The starting design was a nanobody (VHH) of 117 residues, modelled against a KH type-2 domain-containing protein from Candidatus Woesebacteria, where it lay across a helix, the following loop and the nearby strands. Nothing was measured in the lab: every structure and every effect described here was a computed prediction.

Target sequence: MKDFLDFMLKNIISDGYEIEEVEEEGRLNLNVSVDKDKVGLVIGKGGRIIQAIQDLVRVKARLENKFVYVNVKER

Starting nanobody: QVQLVESGGGLVQAGDSLRLSCAASGRTSGNVEIGWFRQAPGKERERVASILTRSGSIDYADSVKGRFTISRDNAKRTLYLQMNTLKPEDTAVYYCAAQDNYGKVYWGQGTQVTVSS

Residues are numbered sequentially along each chain, without an antibody numbering scheme. The target's Phe67, on a strand, was surrounded by the binder's Glu33 (CDR1), Ala97, Gln99 and Val105 (CDR3), and Phe37 and Trp107 (framework). The target's loop residue Arg62 met framework Arg47 and the CDR2 residues Ser50, Leu52, Ser57 and Asp59. Along the target helix, binder Val32 and Leu52 rested against Arg58, and binder Arg54 formed a salt bridge with Asp55. Each mutant was made from the best design so far and compared with it.

What p.Ile58Thr + p.Gly103Asp produced was far weaker predicted binding. Binder Ile58 had only grazed target Arg62, while the backbone of Gly103 in CDR3 had hydrogen-bonded to target Arg27. The mutant could not be placed reliably on the target. An aspartate near an arginine might look attractive, but glycine allows backbone shapes that other residues resist. That may have mattered, although the two substitutions were not separated.

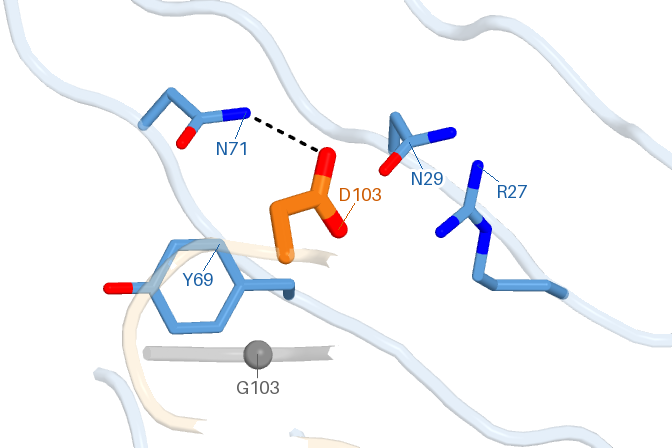
Close-up of p.Gly103Asp, with the old residue in gray, the new side chain in orange and target Arg27, Asn29, Tyr69 and Asn71 in blue. In every panel, a dashed line is a polar contact in that particular model; the text counts only contacts that most of the models share.

The p.Gln99Phe mutant was predicted to bind far less avidly than the starting design. Binder Gln99 had done two jobs, lying against target Phe67 and hydrogen-bonding to the backbone of target Val68. No dependable binding geometry emerged with phenylalanine. Its ring cannot make that hydrogen bond, and may also have been too bulky for the space.

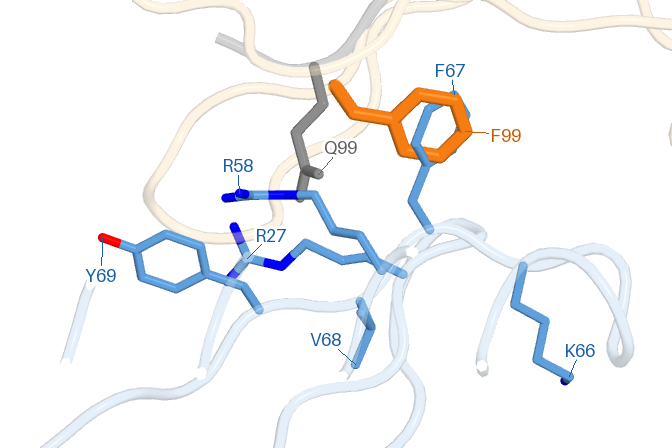
The p.Gln99Phe mutant laid onto the earlier design's pose, near target Phe67, Val68 and Tyr69.

The computed consequence of p.Glu33Gly + p.Ala98Phe was greatly weakened binding. Binder Glu33 had leaned on target Phe67, which Ala98 in CDR3 scarcely reached, and the mutant's position on the target was uncertain. Removing one side chain and greatly enlarging another could have distorted the pocket around the ring, but either change alone might have been responsible.

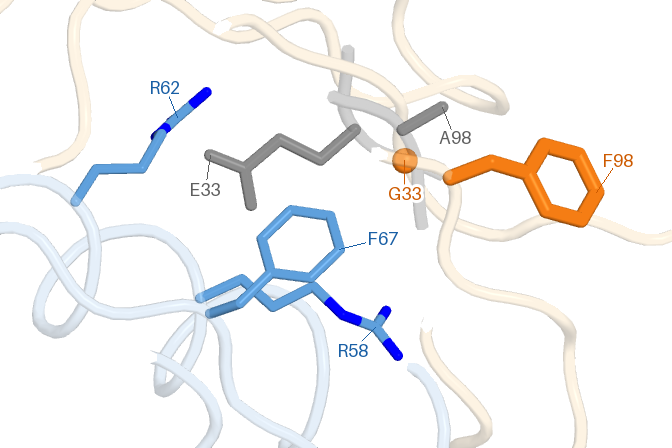
Close-up of p.Glu33Gly + p.Ala98Phe with target Arg58, Arg62 and Phe67.

Per the model, binding after p.Arg54Asn + p.Gln99Phe moved sharply downward, leaving no trustworthy complex to inspect. Asparagine lacks the charge with which binder Arg54 had paired with target Asp55. Since p.Gln99Phe had already caused a large loss alone, however, this mutant said little about position 54.

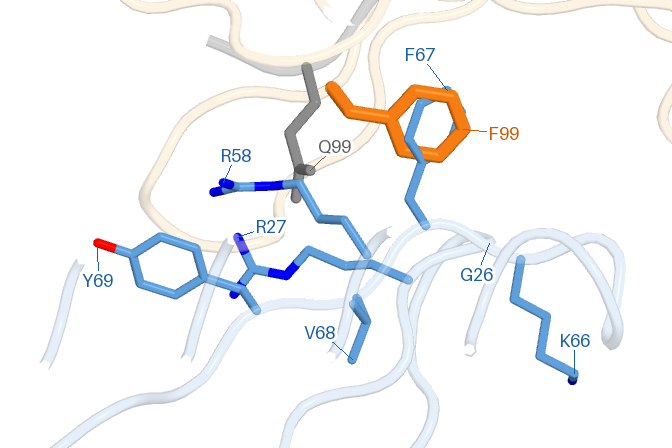
Close-up of p.Gln99Phe in the double mutant, laid onto the earlier design's pose beside target Arg27, Phe67 and Val68.

Summed up briefly, the prediction for p.Val105Lys was much worse. Binder Val105 had sat against both Arg27 and Phe67 of the target, and the lysine mutant found no convincing placement. A compact nonpolar side chain suits an aromatic neighbour, whereas lysine probably fitted less snugly and brought a positive charge close to the target arginine.

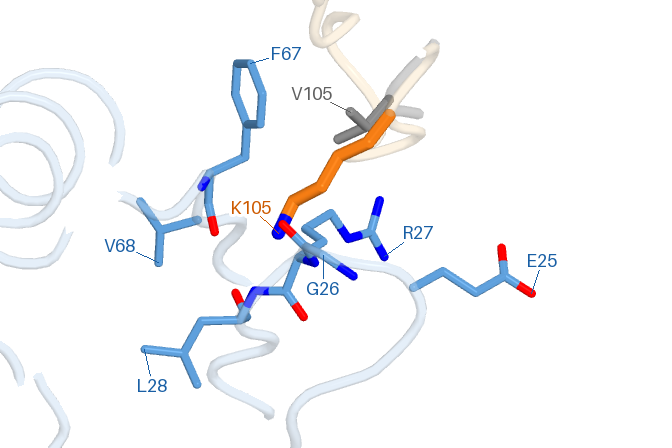
The p.Val105Lys mutant laid onto the earlier design's pose, near target Glu25, Arg27 and Phe67.

With p.Glu33Phe, the result was much weaker modelled binding. Binder Glu33 had been in contact with target Phe67, so an aromatic pair was conceivable, but the complex became too uncertain to show one. With several binder side chains already around the target ring, there may have been no room for another large group.

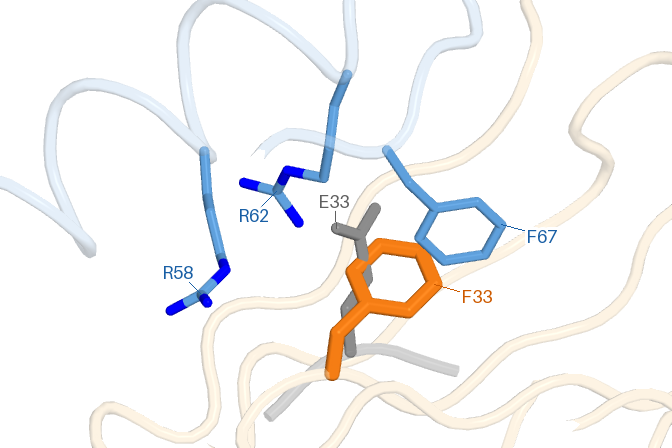
Close-up of p.Glu33Phe with target Arg58, Arg62 and Phe67.

The p.Gln99Met + p.Lys104Glu mutant was expected to bind less avidly than the starting design. Methionine is close to glutamine in size but cannot replace the hydrogen bond it had made to the backbone of target Val68. Binder Lys104 had only brushed target Arg27, and any benefit from reversing its charge was not enough. The new contacts could not be read reliably, and the loss could not be assigned to either substitution.

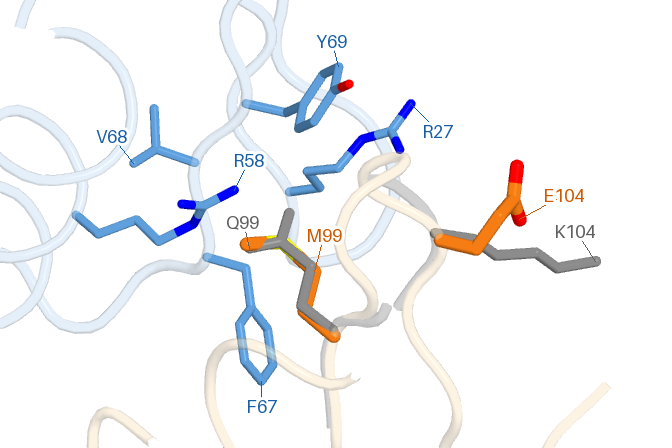
Close-up of p.Gln99Met + p.Lys104Glu with target Arg27, Phe67 and Val68.

The predicted consequence of p.Gly103Leu was severely weakened binding. Binder Gly103 had approached target Arg27 closely enough for a backbone hydrogen bond, whereas the mutant had no well-defined position. Changed alone this time, the site appeared to need glycine's small size or its backbone freedom. The starting design remained the best design so far.

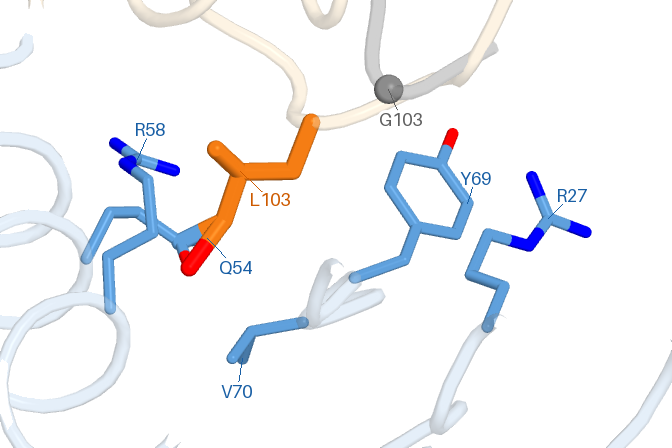
Close-up of p.Gly103Leu with target Arg27, Gln54, Arg58 and Tyr69.

In the model, binding after p.Ser57Ile + p.Ala98Ser moved upward. Binder Ser57 had hydrogen-bonded to target Arg62, while Ile57 only skimmed that residue and target Val59. Binder Ser98, like the alanine, hardly met target Phe67. Elsewhere, binder Leu52 gained contact with target Val59. Binder Arg47 gained a hydrogen bond to the backbone of target Glu64, stopped pressing against target Arg62 and Asn65, and no longer held its charge near that of Arg62. More nonpolar contact and less repulsion may explain the gain, though neither substitution could be credited alone. Both were carried forward.

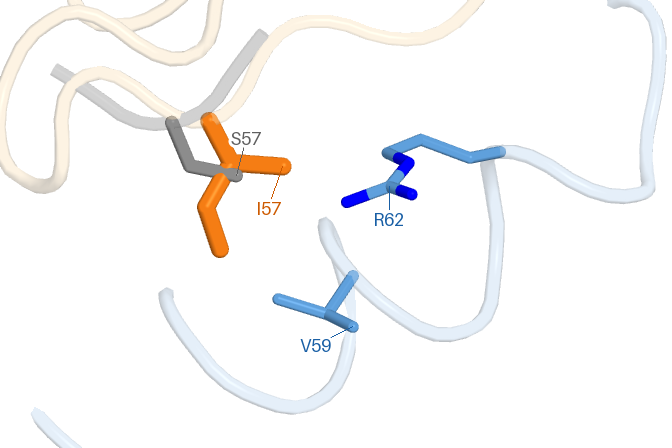
Close-up of p.Ser57Ile with target Val59 and Arg62.

What p.Arg54Tyr + p.Gln99Met produced on this new background was far weaker predicted binding. Binder Arg54 had hydrogen-bonded to target Gln51 and formed the salt bridge with Asp55, while binder Gln99 still held the backbone of target Val68. No credible arrangement was found for the mutant, plausibly because polar anchors on both helix and strand were removed together.

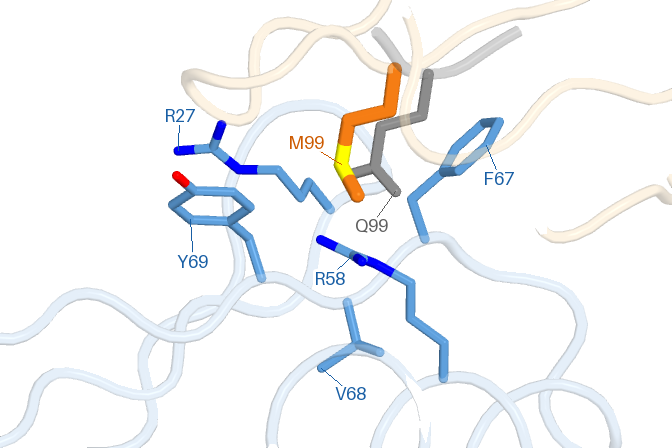
Close-up of p.Gln99Met with target Phe67, Val68 and Tyr69.

In a word, the prediction for p.Tyr102Ile was neutral. Tyr102 in CDR3 had made glancing contact with target Arg27 and Tyr69, and isoleucine kept only a light touch on Tyr69. The aromatic ring seemed to contribute little, in contrast to the glycine next to it. The substitution was not kept.

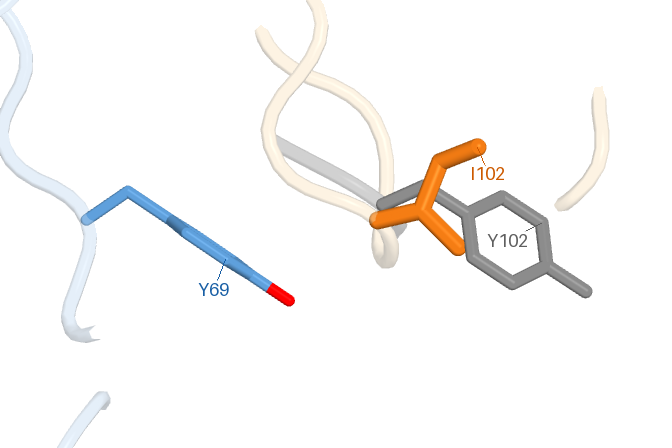
Close-up of p.Tyr102Ile with target Tyr69.

The p.Arg54Asn mutant was predicted to bind less avidly than the best design so far. Binder Arg54 had lain along target Gln51 and Asp55, with a hydrogen bond to the first and a salt bridge to the second. The shorter, uncharged asparagine hardly reached Asp55. Isolated in this way, the change suggested that arginine's length and charge were useful against the helix.

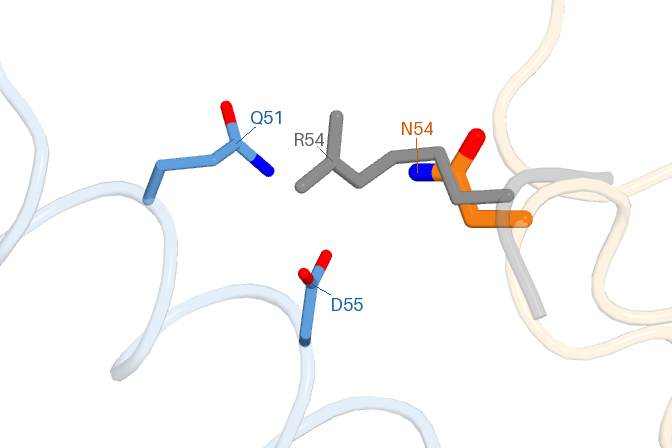
Close-up of p.Arg54Asn with target Gln51 and Asp55.

The modelled consequence of p.Glu33Asp was strengthened binding. Binder Asp33 lay against target Phe67 just as the glutamate had, so the contacts did not explain the gain. Aspartate keeps the charge while being one methylene shorter, and an easier fit in a crowded spot would agree with the poor result for phenylalanine here. The substitution was carried forward.

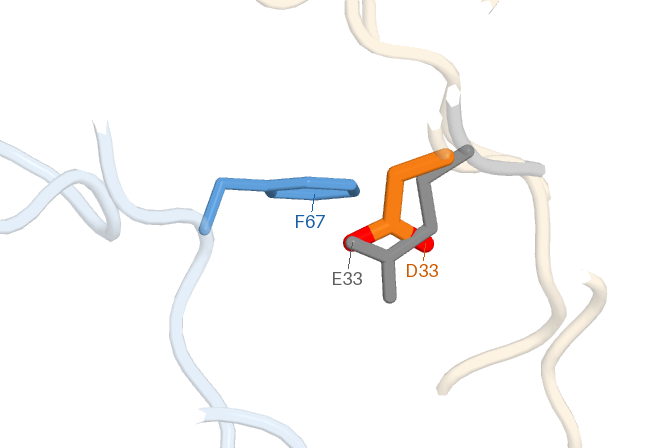
Close-up of p.Glu33Asp with target Phe67.

Computed binding after p.Ile34Leu moved upward relative to the best design so far. Neither residue at this CDR1 position made steady contact with the target, and the changes appeared in the framework. The backbone of binder Arg45 gained a hydrogen bond to target Asn65, while binder Arg47 hydrogen-bonded to the backbone of target Arg62 and settled against Leu63. The effect was presumably indirect, perhaps through altered packing within the nanobody. This substitution was also kept.

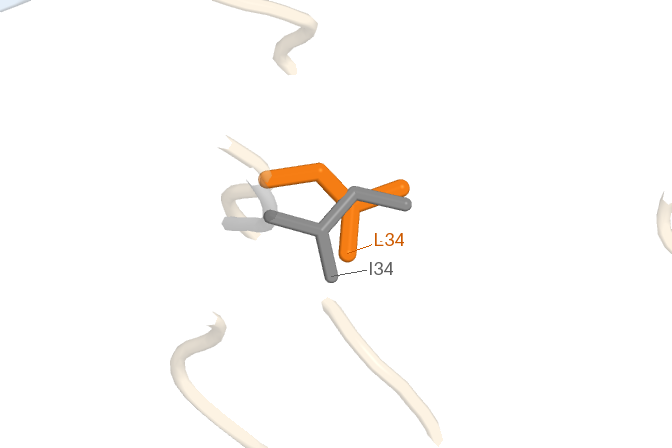
Close-up of p.Ile34Leu, with no target residue near enough to be drawn.

Repeated on the updated design, p.Gly103Leu produced far weaker predicted binding. Binder Gly103 had retained its backbone hydrogen bond to target Arg27, and with leucine the complex again could not be modelled with confidence. The gains made elsewhere had apparently not eased the constraint on this part of CDR3.

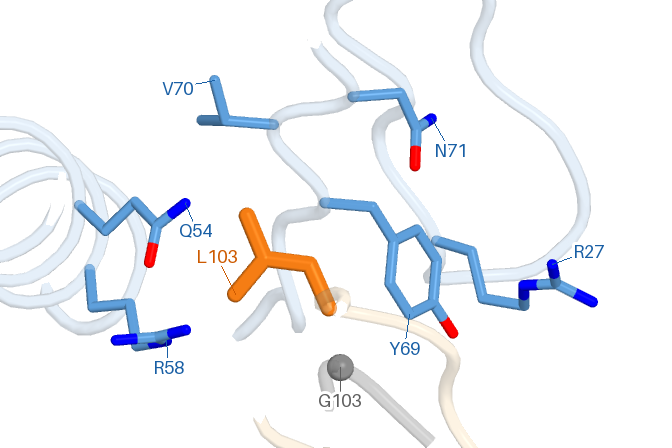
Close-up of p.Gly103Leu with target Arg27, Tyr69, Val70 and Asn71.

The p.Arg54Leu mutant was expected to bind far less avidly than the best design so far. Binder Arg54 had contacted target Gln51 and paired with Asp55, although it also sat near the like charge of target Arg58. Leucine only grazed Gln51 and Asp55, and binder Leu52 lost its contact with target Arg62. Any relief from repulsion was seemingly outweighed by the lost salt bridge and looser packing.

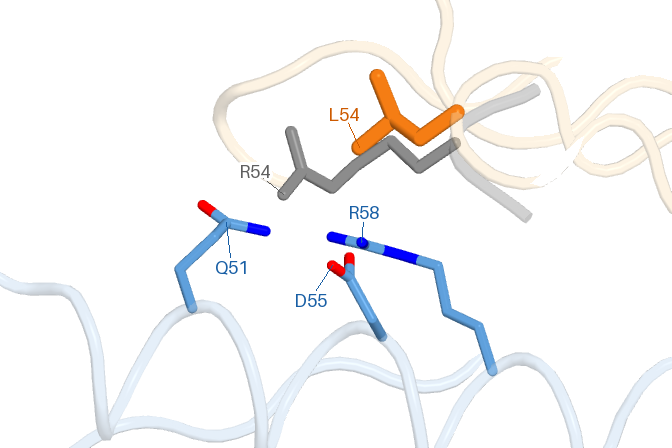
Close-up of p.Arg54Leu with target Gln51, Asp55 and Arg58.

The best design overall carried p.Glu33Asp + p.Ile34Leu + p.Ser57Ile + p.Ala98Ser. It was predicted to bind far better than the starting design, with a confidently modelled interface.

Final nanobody: QVQLVESGGGLVQAGDSLRLSCAASGRTSGNVDLGWFRQAPGKERERVASILTRSGIIDYADSVKGRFTISRDNAKRTLYLQMNTLKPEDTAVYYCASQDNYGKVYWGQGTQVTVSS

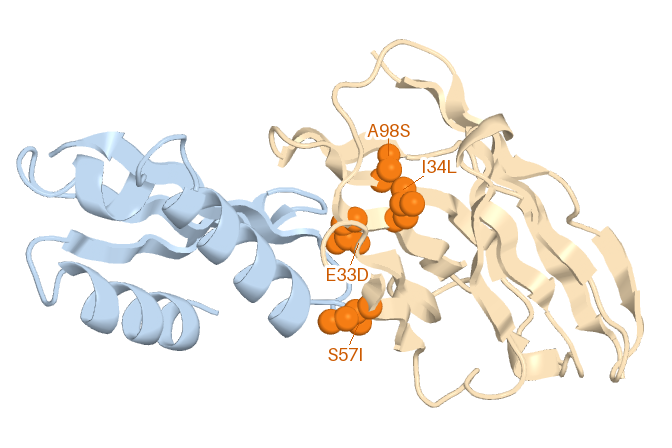
The whole final complex, with the target in pale blue, the binder in pale orange and the side chains that differ from the start as orange spheres.

On the target's strands, the predictions favored a close-fitting pocket around Phe67, built from binder Asp33, Phe37, Ala97, Gln99, Val105 and Trp107. A short acidic side chain did best at binder position 33, and compact, nonpolar valine was preferred to lysine at 105. Glutamine at 99 supplied a hydrogen bond to the backbone of target Val68, and glycine at 103 bonded through its own backbone to target Arg27.

On the helix and loop, they favored a long, positive side chain at binder position 54 to reach target Asp55, with nonpolar Leu52 and Ile57 against target Val59, although Ile57 was only ever introduced together with Ser98. In the final model, target Arg62 formed a salt bridge with binder Asp59, and its backbone hydrogen-bonded to binder Arg47 and Ser50. The framework also held target Asn65 through the backbones of Arg45 and Arg47. Away from direct contact, leucine was preferred to isoleucine at binder position 34.

The changes to avoid in the binder, according to the predictions, were a phenylalanine at 33 or 99, a bulky side chain at 103, lysine at 105 and an uncharged replacement at 54.